Shaping a nanobody against a DUF1064 domain-containing protein

This site on a DUF1064 domain-containing protein posed a problem of mixed chemistry. Hydrophobic side chains on strands and loops lay among charged residues and exposed backbone, so a binder had to cover the nonpolar surface without stranding the polar groups beside it.

The target sequence: MRANTLLALGRLKPGQMNKTETAYRDHLRALKAAGEVLDFRFEAITLKLAQDLRYTPDFFVLKPDGSIEFHEVKGSRAIFRDDAKAKCKMCAQLNQWATLIVVYPRRKKDGGGWEYETFEPSNLW

The starting nanobody: QVQLQESGGGLVQPGGSLRLSCAASGSVSSINSMGWYRQTPGNQRELVATIFPATIPTYADSLKGRFTISRENAENTVYLQMNSLKPEDTAIYYCKYIEYLRGGKRDAYWGQGTQVTVSS

This is the structural model for those sequences.
């Protein structure tokens, strides 16, 4: 029944986007204009992962079919550190009602655009 | 199962206001979204507004500024404040409840609808 309980602090005042997050926001704007995303919001919700441990995904994304995704934007795989990975894994496990996706920019020489990595909840048994 | 009861519809003159409410009862969960859709004869239901429990509202672009959705989570009740009503807002307004389940699955429930008529 863990999936039926939302442990959230509600919407806090969002911070500033870095350059990569801004580029991704522009990408999401284009997807919304094309009807592939219904809405999105930067730092829309802070989730409690444990007592005194919380995580705010970069983007809350609402799909036209009503599904909810969290998109975490990282400048590269190299800067996606173990502590951030741990929070993403915990978020995906605790919030199975949504899909957690980590997003990396692809270099222009490699075709540009974005790479996506979905964090699936694990069945440890 | 979830039951939805809409109220607050009726007849109003152009420029007037109405406030719709929708109460969800039964086997409700804390991880849900609630919203409003509207439908005219011969057309598909179109989104008006939806809100997730952490108060993240989404509006149809053409209605932003005139309509406001709000929610009382403890009561599982959502409201739609409709201002500056126009004859083209005449429709049956349906409450929609989406329960979010494990594995990204969802269950959707619809209310019976409430008529809003904007006419002089």
């Amino acid at each position: 029944m863990r999936a039926n309980t939302l442990l959230a602090l509600g919407r806090l005042k969002p911070g500033q986007m870095n350059k990569t997050e801004t580029a991704y926001r522009d990408h999401l704007r284009a997807l919304k204009a094309a009807g592939e995303v219904l809405d999105f919001r930067f730092e829309a919700i802070t989730l409690k992962l444990a007592q005194d441990l919380r995580y705010t995904p970069d983007f809350f994304v609402l799909k036209p079919d009503g599904s909810i995704e969290f998109h975490e934007v990282k400048g590269s795989r190299a800067i996606f550190r173990d502590d951030a990975k741990a929070k993403c894994k915990m978020c995906a496990q605790l919030n199975q009602w949504a899909t957690l996706i980590v997003v990396y920019p692809r270099r222009k020489k490699d075709g540009g655009g974005w790479e996506y990595e979905t964090f699936e909840p694990s069945n440890l048994w | 199962q979830v039951q939805l009861q809409e109220s607050g519809g009726g007849l109003v003159q152009p420029g007037g206001s109405l406030r719709l409410s929708c109460a969800a009862s039964g086997s409700v969960s804390s991880i849900n979204s609630m919203g409003w859709y509207r439908q005219t004869p011969g057309n598909q239901r179109e989104l008006v507004a939806t809100i997730f429990p952490a108060t993240i509202p989404t509006y149809a672009d053409s209605l932003k500024g005139r309509f406001t959705i709000s929610r009382e989570n403890a009561e599982n009740t959502v409201y739609l404040q409709m201002n500056s009503l126009k004859p083209e807002d005449t429709a049956i307004y349906y409450c929609k409840y989406i329960e979010y389940l494990r594995g990204g699955k969802r269950d959707a429930y619809w209310g019976q609808g409430t008529q809003v008529t904007v006419s002089s």

Residues are numbered sequentially along each chain, without an antibody numbering scheme. All structures and binding outcomes here were computational estimates, and none was measured. At each step a script mutated the parent, meaning the best design so far.

In the starting model, the binder's CDR2 placed Phe52 against target Phe60, Ile68 and Trp97, while binder Pro57 and Thr58 hydrogen-bonded to target Arg41 and Asp39. CDR3 ran along target residues 65 to 68 and made backbone hydrogen bonds with target Gln96.

The first step combined T55I in CDR2 with Y100S in CDR3, and predicted binding was reduced. Binder Thr55 had no stable contact, whereas Tyr100 had hydrogen-bonded to the backbone of target Gly66 and rested against Ile68. Serine's shorter reach was a plausible cause, but the variant could not be placed reliably.

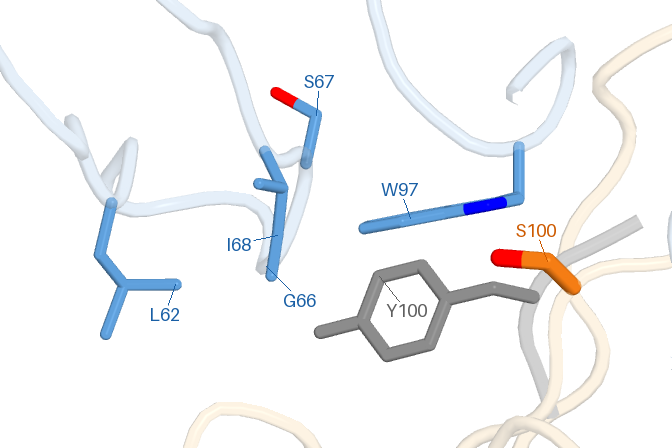
Y100S near target Gly66, Ile68 and Trp97, with the variant overlaid on the parent's pose, the old side chain gray, the new one orange and target residues blue. Here and below, any dashes link polar atoms that lie close in one sampled model; the text goes by what most predictions agree on, which may be fewer bonds.

With R102V and R106Y in CDR3, predicted binding was essentially unchanged. Binder Val102 traded a hydrogen bond to target Gln96 for contact with Met1 and Gln96. Tyr106 lay against target Asp65, giving up the arginine's salt bridge and hydrogen bond. Neither arginine seemed indispensable, and the parent stayed.

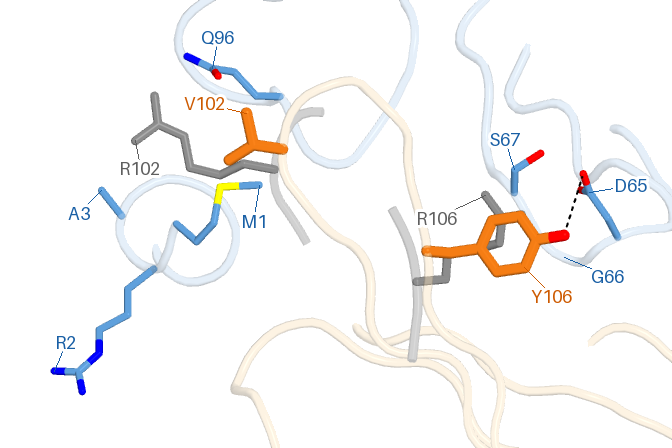
R106Y and R102V beside target Met1, Asp65 and Gln96.

F52Y and I56Q, both in CDR2, came out about level in the prediction. The pose shifted, however. Binder Tyr52 moved to target Leu38 and Leu62, leaving Phe60 and Ile68 to binder Pro53. New backbone hydrogen bonds to target Asp39 and Arg41 replaced those from binder Thr58 and Pro57, perhaps balancing the losses. Neither mutation was kept.

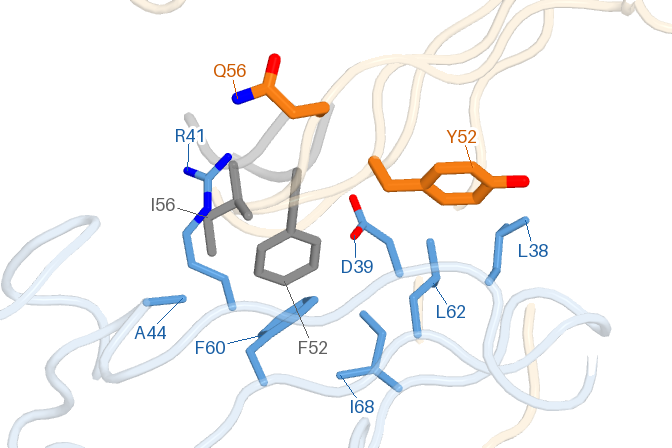
F52Y and I56Q with target Leu38, Asp39, Phe60 and Leu62.

P53L with I56F improved predicted binding. Binder Ile56 had leaned only on target Arg41, while the phenylalanine also covered Ala44, Ile45 and Phe60. Binder residue 53 exchanged target Leu6 for Leu7. Greater nonpolar burial was a likely explanation, though the credit could not be divided. This variant became the parent.

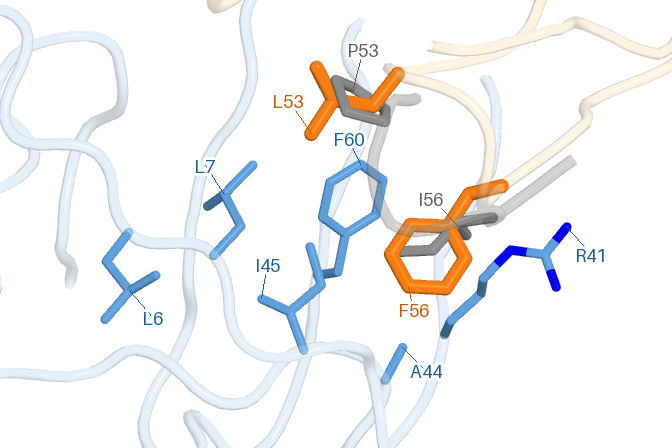
I56F and P53L among target Leu7, Arg41, Ala44, Ile45 and Phe60.

The next step, F56V with T58N, was computed to be unfavorable. Of the ring's target partners, binder Val56 retained only Phe60, and Asn58 lost threonine's hydrogen bond to target Asp39. The pose moved, and binder Tyr100 let go of the target Gly66 backbone. New CDR2 contacts with target Ala8, Gly10 and Ile45 apparently did not compensate.

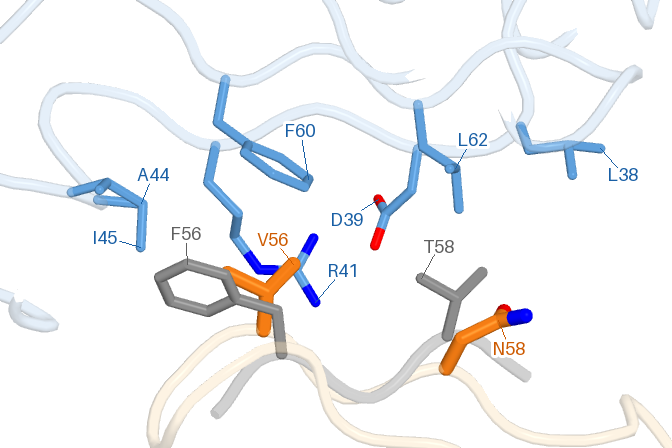
F56V and T58N near target Asp39, Arg41 and Phe60.

S33L in CDR1 and R106H in CDR3 were together predicted to stabilize the complex. Binder Ser33 had made no lasting contact, but leucine reached target Leu62, a natural hydrophobic partner. His106 gave up the salt bridge to target Asp65 while keeping the hydrogen bond to its backbone, and binder Ile98 settled against target Gly66. Both mutations were carried forward.

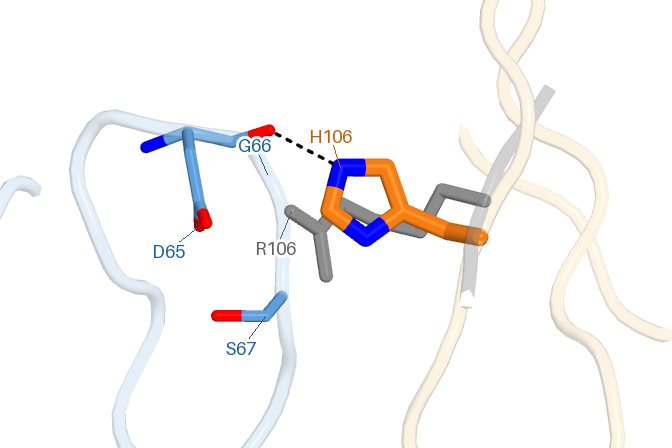
R106H alongside target Asp65, Gly66 and Ser67.

Combining F52E, R102I and G104R reduced predicted binding sharply. No dependable pose emerged. A carboxylate at binder position 52 would probably be costly among target Phe60, Ile68 and Trp97, but the other mutations altered the turn that bonded to target Gln96 and may have contributed.

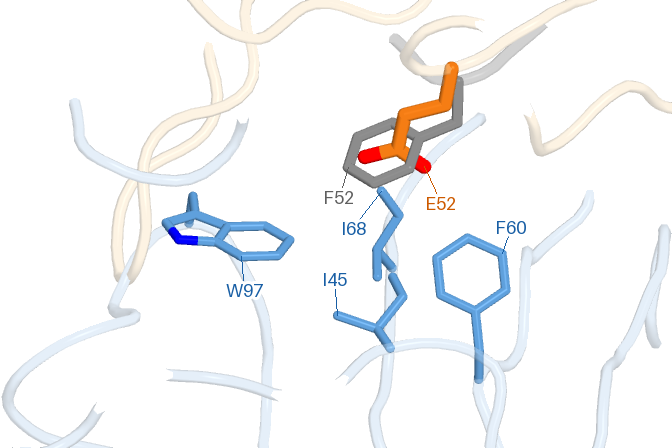
F52E near target Phe60, Ile68 and Trp97, with the variant overlaid on the parent's pose.

F56I and R102P left predicted binding about where it was. Binder Ile56 lost target Arg41 but still met Ala44, Ile45 and Phe60, suggesting that this patch did not require a ring. Pro102 only grazed target Gln96, so the arginine's hydrogen bond again looked expendable. The parent was retained.

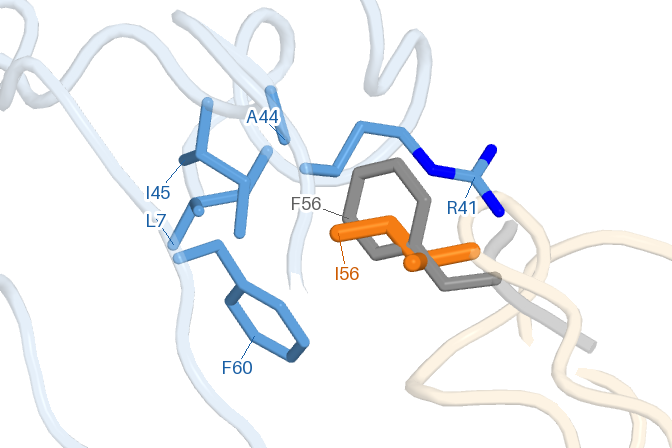
F56I against target Ala44, Ile45 and Phe60.

The variant carrying L33G and L101Y came out behind in the prediction. Binder Gly33 had no side chain to offer target Leu62, and neighboring binder Ile98 lost target Gly66. Tyr101 in CDR3, like the leucine before it, hardly met target Gln96 or Trp97. The loss at position 33 was therefore the likelier cause.

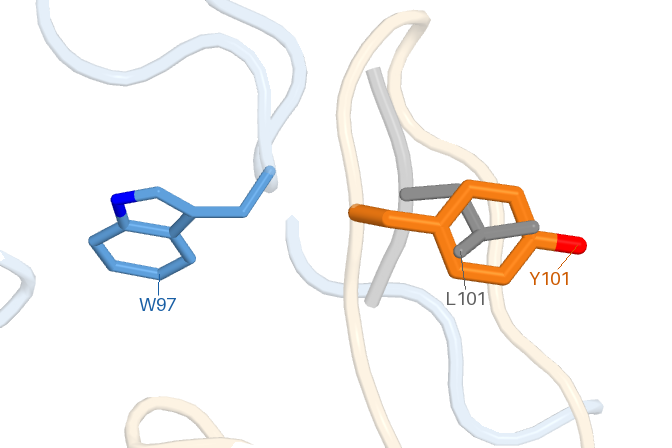
L101Y near target Trp97.

L53I, F56Y and R102Q were computed to be strongly unfavorable. Binder residue 53 had no persistent contact in either model. Tyr56 kept target Arg41 and Phe60 but lost Ala44 and Ile45, perhaps because its hydroxyl suited that nonpolar corner poorly. Gln102 gained a backbone hydrogen bond to target Met1, and the contacts did not fully explain so large a drop.

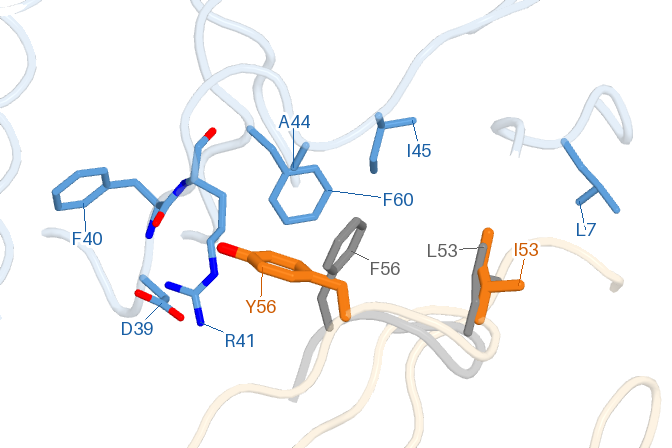
F56Y and L53I near target Arg41, Ala44, Ile45 and Phe60.

S30G in CDR1, paired with Y100S, was inferior by the score. Binder Gly30 loosened a contact with target Met1. Ser100 hydrogen-bonded to the backbone of target Trp97 but abandoned Gly66, Ser67 and Ile68, and binder Gly104 lost its bond to target Gln96. A hydroxyl without the ring seemed unable to span this surface.

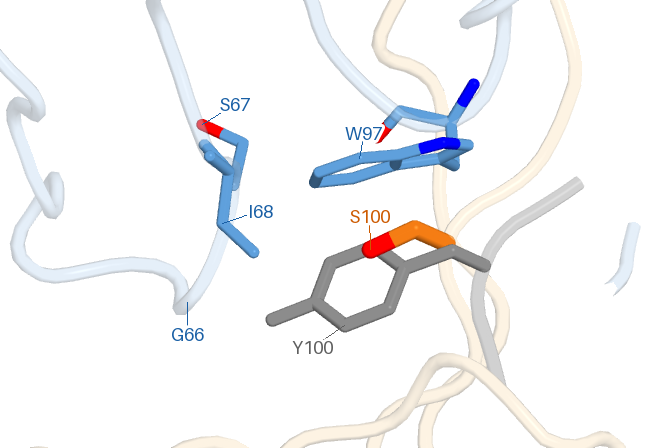
Y100S with target Gly66, Ser67, Ile68 and Trp97.

F56I, G104A and A108D came out ahead in the prediction. Binder Ile56 touched target Ala44 and Phe60, less than the ring had covered. Ala104 preserved the backbone bond to target Gln96 and added contact with Ala98, a good match for a methyl group. Asp108 in CDR3 only brushed target Asp65, while binder Asp61 in the framework gained a salt bridge to target Lys32. Since F56I had been part of a neutral pair earlier, the CDR3 changes were plausible contributors. All three passed into the new parent.

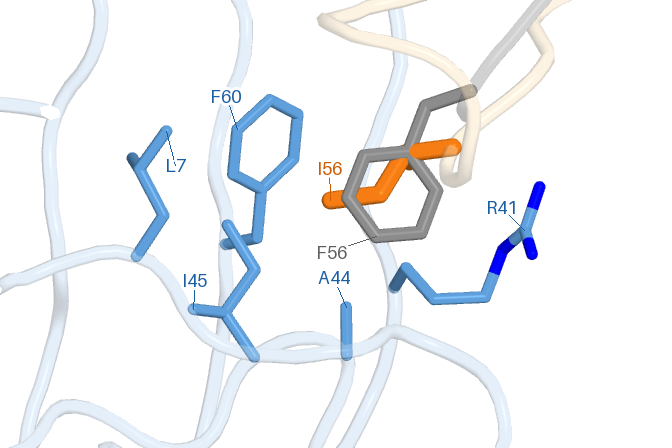
F56I near target Arg41, Ala44, Ile45 and Phe60.

I56N with G103D was predicted to destabilize the complex severely. The model found no trustworthy placement. Asparagine would have brought an amide to target Ala44 and Phe60, and aspartate might have strained the turn where binder Gly103 bonded to the target Gln96 backbone.

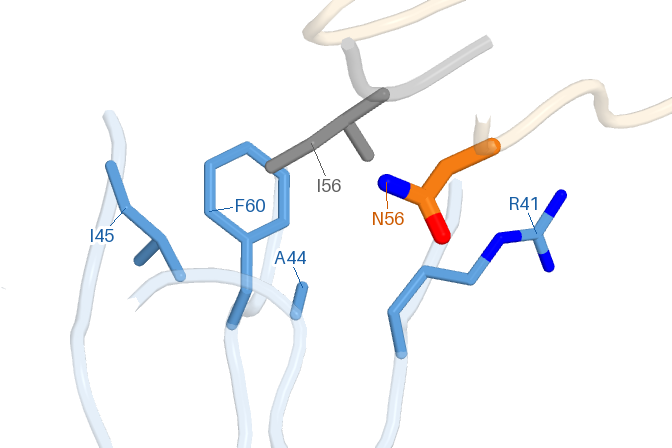
I56N near target Ala44, Ile45 and Phe60.

Predicted binding fell with S30Q and Y100H. Binder Gln30 gained a hydrogen bond to target Asn4. His100 kept the bond to the target Gly66 backbone, but its smaller ring lay only against Ile68, and the salt bridge to target Lys32 disappeared. Tyrosine's breadth may thus have mattered as well as its hydrogen bond.

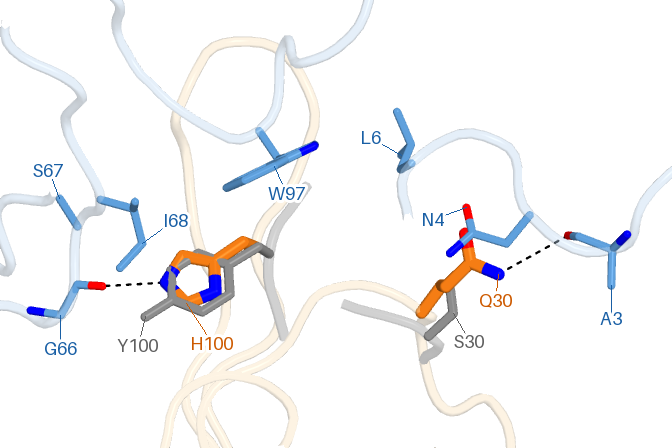
Y100H and S30Q with target Asn4, Gly66 and Ile68.

F52K together with I56L came out far behind in the prediction. The binder's position became uncertain, so new contacts could not be read. Leucine preserved the hydrophobic character of binder position 56, which made lysine's charge among target Phe60, Ile68 and Trp97 the stronger suspect.

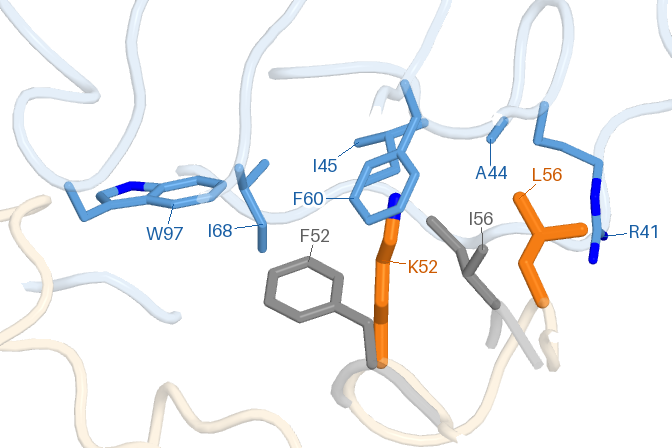
F52K and I56L near target Ala44, Phe60, Ile68 and Trp97, with the variant overlaid on the parent's pose.

For F52Y and I56V, predicted binding was greatly reduced. Both binder residues kept their target partners and added Ile45, so the contacts did not explain the result. Burying a hydroxyl may have been costly here, whereas in the earlier neutral F52Y variant the ring had moved out of this pocket. Valine could also have contributed.

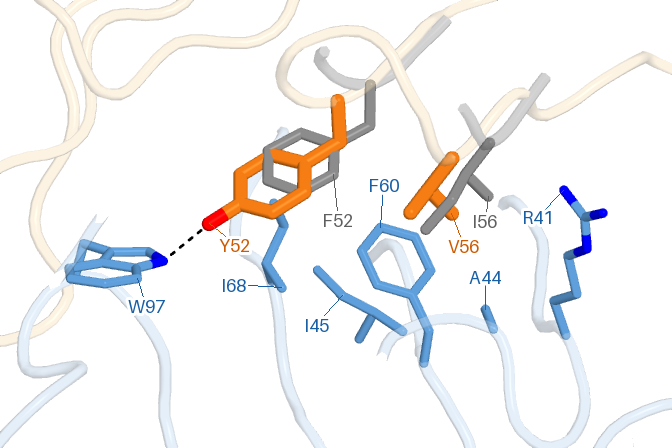
F52Y and I56V among target Ala44, Ile45, Phe60, Ile68 and Trp97.

I31V in CDR1 with Y100E was computed to be unfavorable. Binder Val31 still met target Trp97. Glu100 kept target Ile68 but lost Ser67 and the hydrogen bond to Gly66, as expected of a carboxylate that cannot donate one. Its charge may also have been unwelcome near target Asp65.

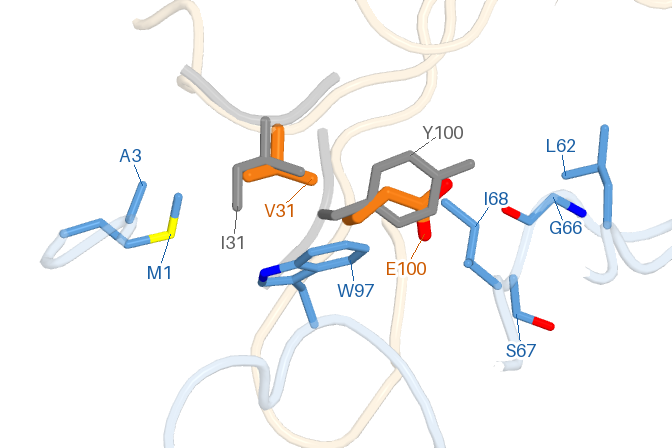
Y100E and I31V with target Gly66, Ser67, Ile68 and Trp97.

The combination of I31A, I56P and R102H was markedly inferior by the score. Binder Ala31 still touched target Trp97, and His102 still hydrogen-bonded to target Gln96. The clearest change was at Pro56, which left target Ala44 and Phe60 for Arg41 and may have constrained the CDR2 backbone.

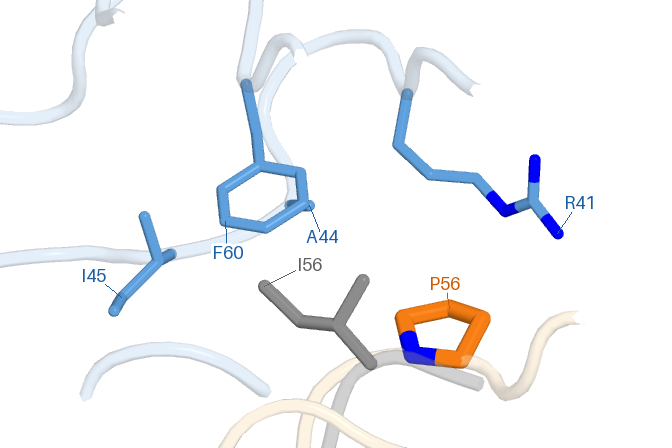
I56P near target Arg41, Ala44 and Phe60.

The best design overall came from the F56I, G104A and A108D step. It had a confidently modelled interface and far better predicted binding than the start. It carried S33L, P53L, G104A, R106H and A108D, with position 56 back at isoleucine.

Its sequence: QVQLQESGGGLVQPGGSLRLSCAASGSVSSINLMGWYRQTPGNQRELVATIFLATIPTYADSLKGRFTISRENAENTVYLQMNSLKPEDTAIYYCKYIEYLRGAKHDDYWGQGTQVTVSS

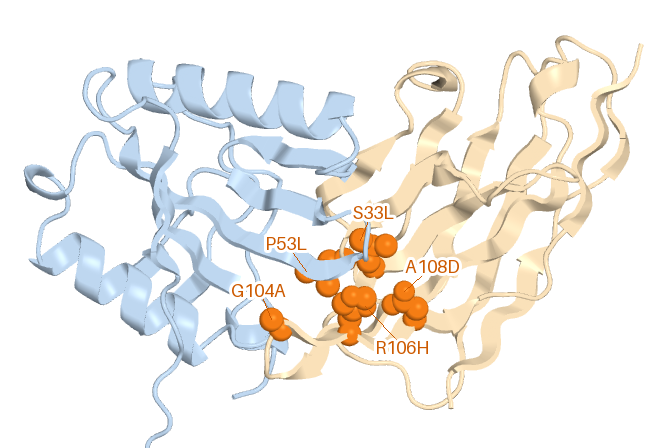
The final complex, with the target pale blue, the binder pale orange and side chains that differ from the start as orange spheres.

Because mutations always came in groups, preferences at single positions remained inferences. The predictions favored a hydrophobic center: phenylalanine at binder position 52 against target Phe60, Ile68 and Trp97, isoleucine or phenylalanine at 56 against target Ala44 and Phe60, and leucine at 33 against target Leu62. They also favored tyrosine at binder position 100, which both covered target Ile68 and bonded to the Gly66 backbone.

Around that center, the favored designs kept binder Thr58 bonded to target Asp39 and small residues at 103 and 104 bonded to the target Gln96 backbone. Binder positions 102 and 106 looked more permissive and did not appear to need a positive charge. The predictions argued against charge at 52 or in the 103 to 104 turn, against valine, proline or most polar replacements at 56, and against trading Tyr100 for a smaller or acidic side chain.